The target is a phosphopantetheine attachment site family protein from Burkholderia thailandensis.

Target sequence: MDECDSMPDIQRWCADYVADALGIDARDVNPDARIVDLGLGSLLACGMRCELNRLLPDTASFDWGDPGWTLRTLARALSAYAHA

Starting minibinder: MSRADRRRAERDARRFLRRYPLLRRFSKLVLKLFKAAYRLVLDEAARRGRPLSEAEIEALAEPLVRPEVAEFLRRRGLEHLFRPA

Predicted complex (target, then binder):
């Protein structure tokens, strides 16, 4: 089962999601910006969460609602949660 | 969300892009929006214990997608691209 469960893999996946949605290069996605400030809007943020839950099923109960998450801090938290 | 639901969302996105051809450069965005909208509609239906037909899901998904497309374009000064064929 190919899983993106390490912190760097999760961060890269999220950056790719954002980049594809916004039509920019993934390297231009600032991983230290708050996710709510990336320009996704609430629907795509929900969509990203839903896809991550499919890839990381153990994270279904994780608190995704904190507006302070960045891609970096979210990836770190999800990786820690998935390995707990 | 089932494989069938994902295929339906993809069909909806393609239909939307046929209706709004000037948005074809944003096809990845539109696809992601319809997949997210389908997931949200299906999750809400499950929470309420009310199964929805394919037609009902389609009817609920586009109203969720349209404002997101409009806002994406507005931020970029591209509102004029939201024109039907």
């Amino acid at each position: 089962m190919d899983e993106c469960d390490s912190m760097p893999d999760i961060q890269r996946w999220c950056a790719d999601y954002v980049a594809d949605a916004l039509g920019i290069d993934a390297r231009d996605v600032n991983p230290d910006a708050r996710i709510v400030d990336l320009g996704l809007g609430s629907l795509l943020a929900c969509g990203m969460r839903c896809e991550l839950n499919r890839l990381l099923p153990d994270t279904a109960s994780f608190d995704w609602g904190d507006p302070g998450w960045t891609l970096r801090t979210l990836a770190r938290a999800l990786s820690a949660y998935a390995h707990a | 969300m089932s494989r069938a639901d994902r295929r339906r969302a993809e069909r909806d996105a393609r239909r939307f892009l046929r209706r709004y051809p000037l948005l074809r450069r944003f096809s990845k965005l539109v696809l992601k929006l319809f997949k997210a909208a389908y997931r949200l509609v299906l999750d809400e239906a499950a929470r309420r214990g009310r199964p929805l037909s394919e037609a009902e899901i389609e009817a609920l998904a586009e109203p969720l997608v349209r404002p997101e497309v409009a806002e994406f374009l507005r931020r970029r000064g591209l509102e004029h691209l939201f024109r039907p064929a």

All structures and changes in binding here are computed predictions, not measurements.

What does K32->V do to the starting design? K32, on the binder's second helix, lies against the target's Y17, D20 and A21.

Prediction: The mutant ranks worse and has no reliable placement on the target. Valine probably lacks the reach for this patch, and it offers acidic D20 no positive charge.

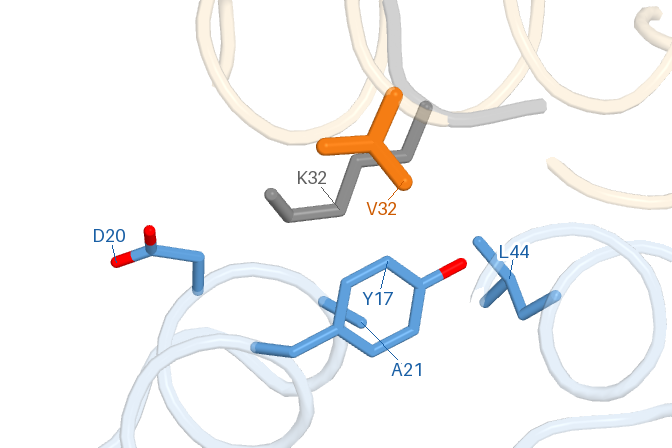
K32->V near target Y17, D20, A21 and L44, with the old side chain gray, the new one orange and target residues blue. These views use one predicted model apiece and draw its polar contacts as dashes; the description keeps to bonds found in a majority of the models.

On the binder's third helix, E68 rests against the target's L43. How does E68->L fare?

Prediction: Computed affinity falls sharply, and the binding geometry becomes uncertain. Pairing leucines looks reasonable, but glutamate's polar end may be useful beside the target's backbone.

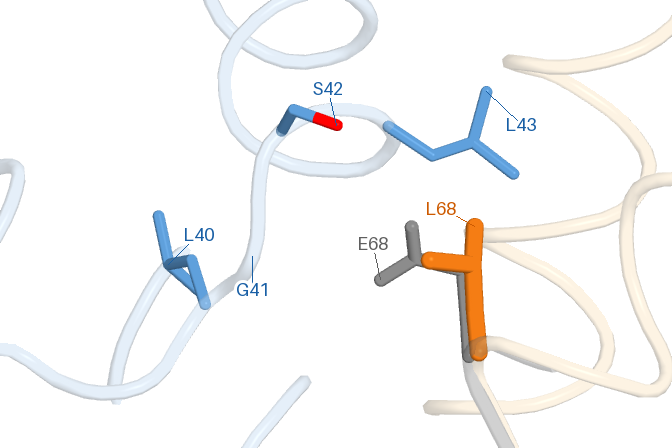
E68->L laid onto the earlier pose, with target L40, G41, S42 and L43.

The binder's own L22 sits in a loop, without lasting contact with the target. Does L22->G matter?

Prediction: The ranking is about the same. Glycine makes no steady contact either, suggesting that this side chain contributes little.

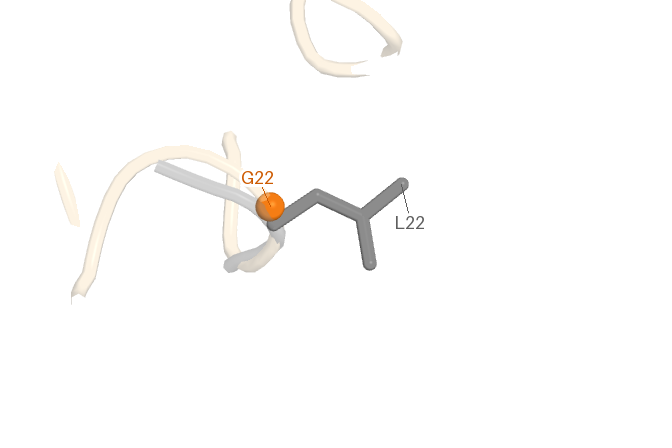
Binder L22->G, with the old binder laid onto the new pose and no target residue close enough to draw.

What about D43->M, at a second-helix binder position that has no regular partner on the target?

Prediction: This mutant is expected to bind more weakly, and its pose is unsettled. The contacts do not explain the loss.

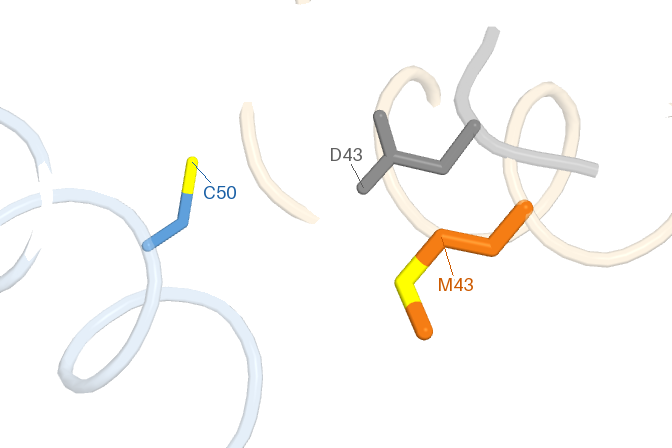
D43->M beside target C50.

The binder's second helix meets target L43 through A36 and target C50 through R39. What follows from A36->R together with R39->H?

Prediction: The pair ranks worse, with no trustworthy model of the complex. A long, charged arginine may fit poorly beside hydrophobic L43, although either mutation could be responsible.

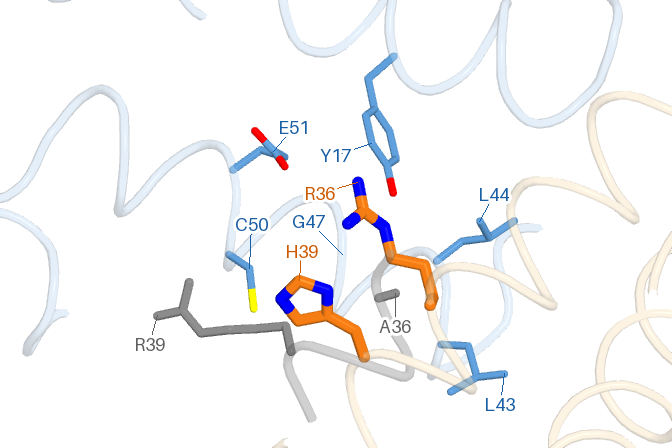
A36->R and R39->H among target Y17, L43, L44, G47, C50 and E51.

Suppose A36->L is combined with V65->M? Binder A36 sits against target L43, which V65 only grazes from the third helix.

Prediction: Modelled affinity falls, and no clear binding arrangement emerges. Both replacements are hydrophobic but larger, so crowding around L43 is plausible; their effects cannot be separated.

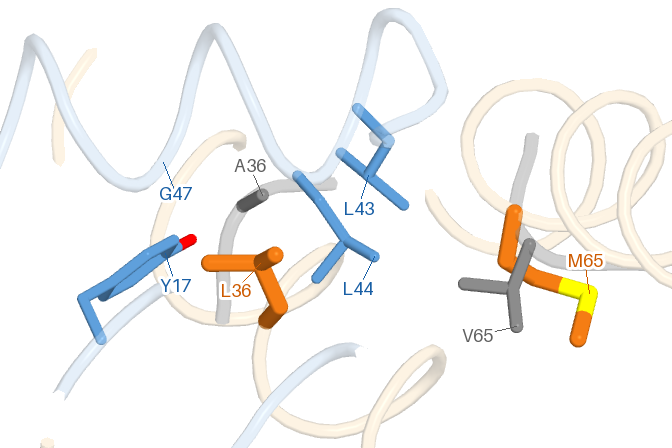
A36->L and V65->M with target Y17, L43, L44 and G47.

What happens when R39->E reverses the charge of the binder residue lying against target C50?

Prediction: The mutant is predicted to bind more tightly and replaces the starting design as the running best. E39 still contacts C50, while binder K28 loses its salt bridge to target D20. Glutamate may suit the neighborhood of target R54, a helical turn from C50, but no new salt bridge supports that inference.

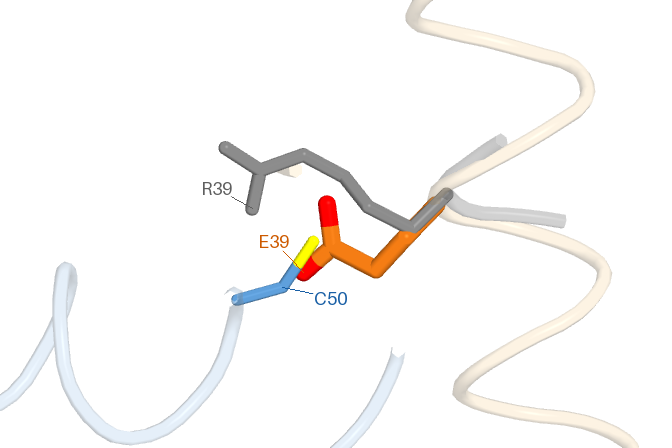
R39->E next to target C50.

In the running best, R6 on the binder's first helix brings its positive charge close to the target's R54. What does R6->M change?

Prediction: Computed affinity hardly moves, so R6 stays. Methionine rests against R54 and removes the pairing of like charges, which suggests that the repulsion costs little or that arginine offers something in return.

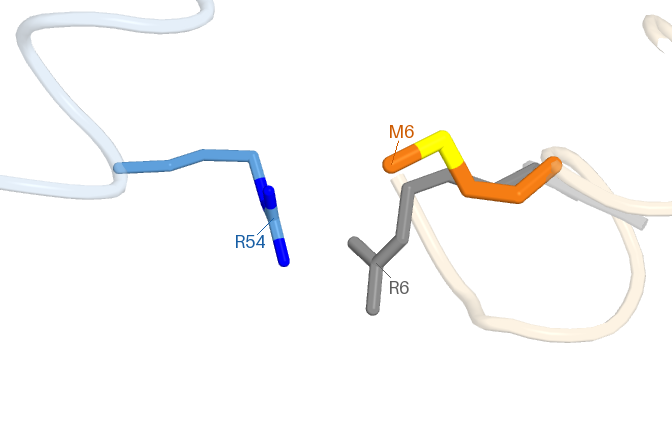
R6->M alongside target R54.

How do L64->Y and L81->A do together? Binder L64, on the third helix, brushes target L43, while L81 lies in a loop with no persistent target contact.

Prediction: The double mutant ranks better, and both mutations join R39->E in the running best. Y64 still only brushes L43, A81 has no steady partner, and binder R75 loses its hydrogen bond to the backbone of target G39. These contacts leave the gain unexplained, and neither mutation can take sole credit.

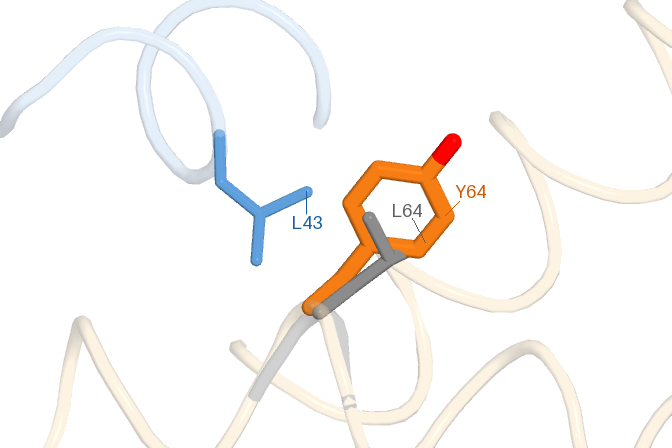
L64->Y near target L43.

Binder K32 now touches target Y17 and D20, forming a salt bridge with the latter, and binder A36 still meets target L43. What comes of K32->L plus A36->W?

Prediction: There is a large fall in expected affinity, and the binder cannot be placed with confidence. Leucine cannot form the salt bridge, and tryptophan may be too big for alanine's space. Either or both could matter.

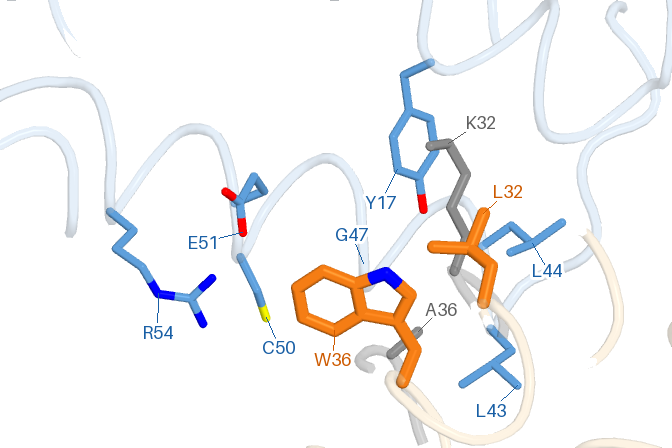
K32->L and A36->W amid target Y17, L43, L44, G47, C50, E51 and R54.

Next along the binder's second helix, A37 has only glancing contact with target L43. What is the effect of A37->F?

Prediction: It ranks worse than the running best. The ring merely skims L43, though binder E68 gains contact with target G41 and hydrogen bonds to the backbone of G41 and L43. The added bulk may disturb the binder's own packing; extra contacts need not mean a better design.

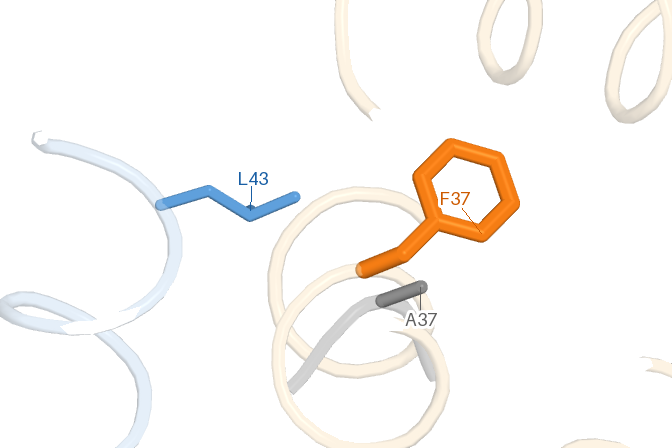
A37->F beside target L43.

What does A36->M do by itself, putting a flexible hydrophobic chain where the binder's alanine meets target L43?

Prediction: Binding is predicted to be far weaker, with no dependable pose. Here position 36 is tested alone, and the likeliest reading is that the helix lies too close to the target to admit a long side chain. That also fits the paired mutants containing arginine, leucine or tryptophan there.

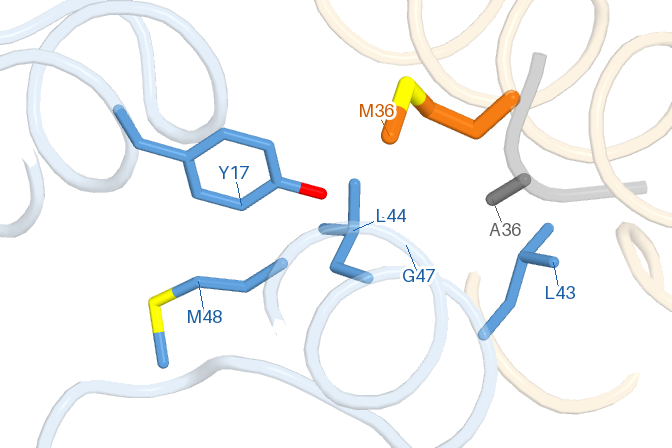
A36->M with target Y17, L43, L44, G47 and M48.

L29, on the binder's second helix, leans on target A21, next to acidic D20. How does L29->K compare?

Prediction: The mutant ranks far worse, and its position on the target is unresolved. Leucine probably covers a nonpolar spot where burying a charge costs more than any attraction to D20 repays.

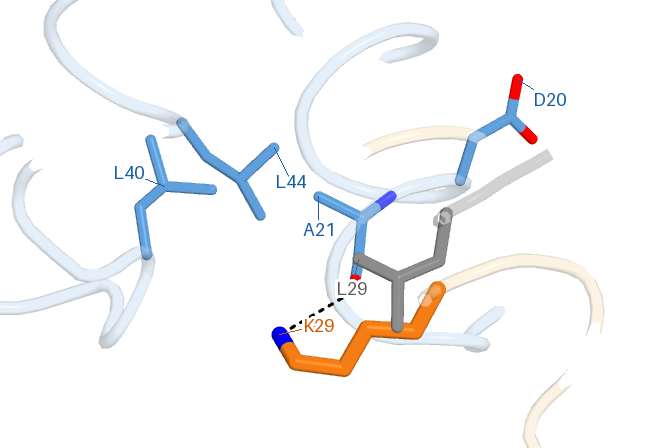
L29->K near target D20, A21, L40 and L44.

Binder R50 occupies a loop and holds no stable contact with the target. Does the charge reversal R50->E make a difference?

Prediction: Modelled affinity is essentially level, and the mutation is not kept. E50 finds no lasting partner either, so charge here seems to matter little.

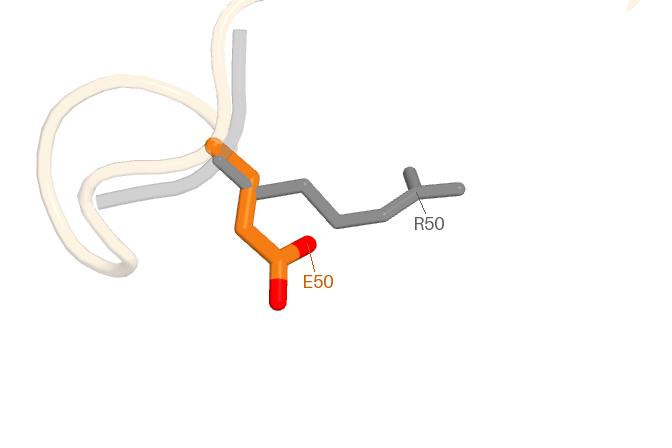
R50->E, with no target residue near enough to show.

From the binder's second helix, L33 nestles against target L43 and L44. What does the conservative swap L33->M bring?

Prediction: Expected affinity falls. Methionine touches the same leucines, while binder E68 adds contact with target G41 and a hydrogen bond to the backbone of L44. Branched leucine may fit more snugly and give up less flexibility on binding, though the contacts alone do not show this.

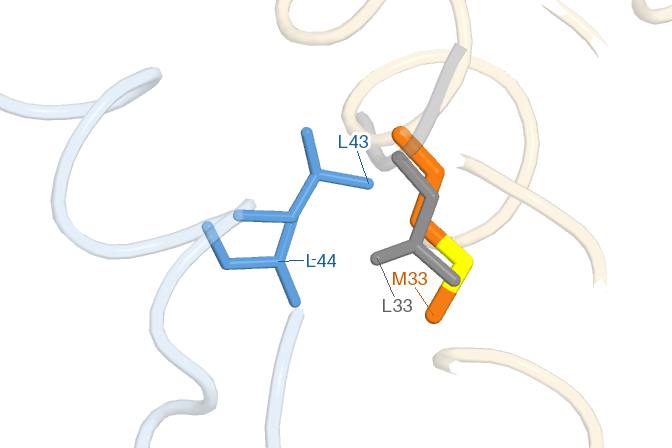
L33->M against target L43 and L44.

K35, also on the binder's second helix, just reaches target E51. Where does K35->Y land?

Prediction: It ranks about even with the running best, which keeps K35. Tyrosine's contact with E51 is equally marginal, suggesting that a positive charge is not essential here.

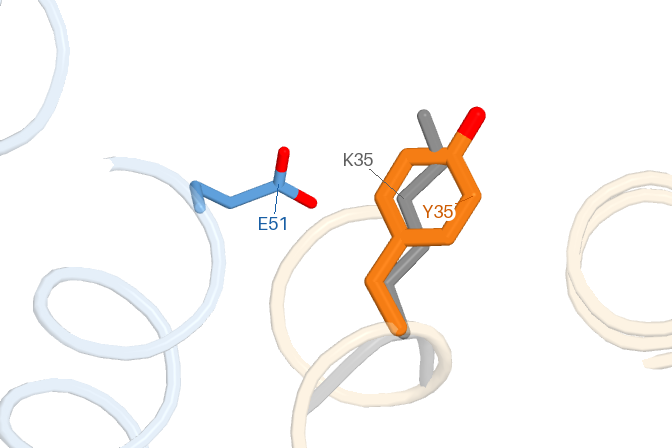
K35->Y beside target E51.

And K35->G combined with F72->W? Binder K35 grazes target E51, while F72, on the binder's third helix, presses against the target's L22.

Prediction: This mutant is predicted to bind much more weakly. G35 has no steady target contact, and W72 only skims target A21 and L22. The larger ring may fit poorly, and glycine may loosen the helix, but the share of each is unknown.

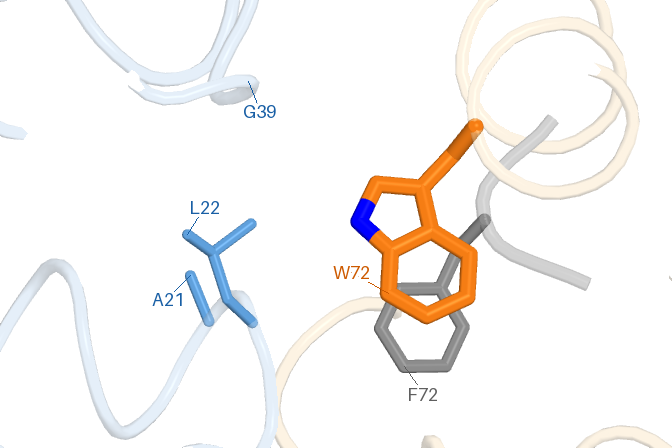
F72->W with target A21, L22 and G39.

Early in the binder's second helix, K28 lies against target D20. What happens when K28->G removes its side chain?

Prediction: Computed affinity rises, and the mutant becomes the running best. G28 makes only light contact with target D20 and A21. Lysine may be dispensable because binder K32 already pairs with D20, and removing it might let the helix settle more comfortably.

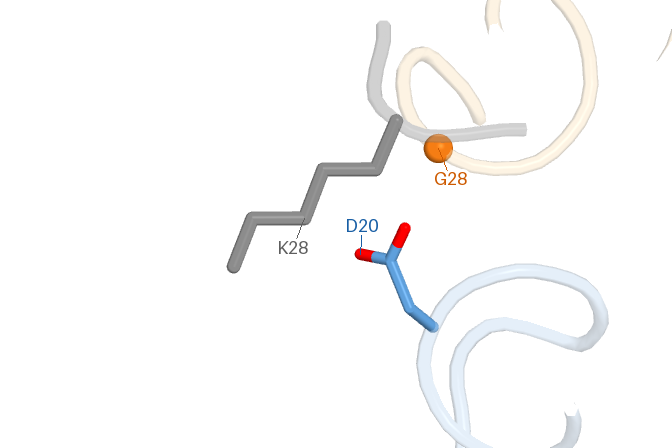
K28->G next to target D20.

The best design overall carries R39->E, L64->Y, L81->A and K28->G. It ranks far better than the start, and its interface is predicted with confidence.

Final sequence: MSRADRRRAERDARRFLRRYPLLRRFSGLVLKLFKAAYELVLDEAARRGRPLSEAEIEALAEPYVRPEVAEFLRRRGLEHAFRPA

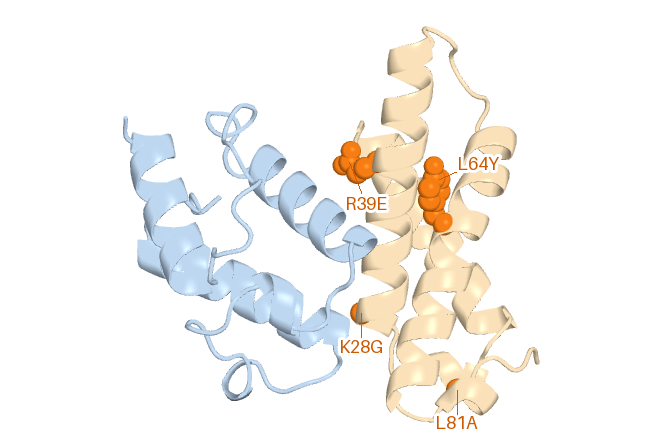
The final complex, with the target pale blue, the binder pale orange and side chains that differ from the start as orange spheres.

What, then, does this target want from a binder? The predictions favor a close-fitting hydrophobic face over the target's L43 and L44. The binder's second helix supplies most of it: L29 meets target A21 and L44, L33 covers both leucines, A36 meets L43, and binder L40 reaches target L43 and C46. Leucine is favored over lysine at binder position 29 and over methionine at 33, with small alanine preferred at 36 and 37.

Around that face, the predictions favor binder K32, long enough to lie along target Y17 and A21 and charged to pair with D20. Glutamate is preferred at binder position 39, against target C50, and at 68, against target L43, where it can approach the backbone. Binder F72 covers target L22, and glycine outranks lysine at binder position 28. Binder R6 forms a salt bridge with target E51 in the final model, although replacing it earlier makes little difference. Binder Y64 and A81 are supported only as a pair.

The predictions argue against adding bulk at binder positions 36 and 37, putting a positive charge at 29, or trading K32 or E68 for the hydrophobic residues tried. A larger ring at 72 and glycine at 35 are suspect, though they are tested only together.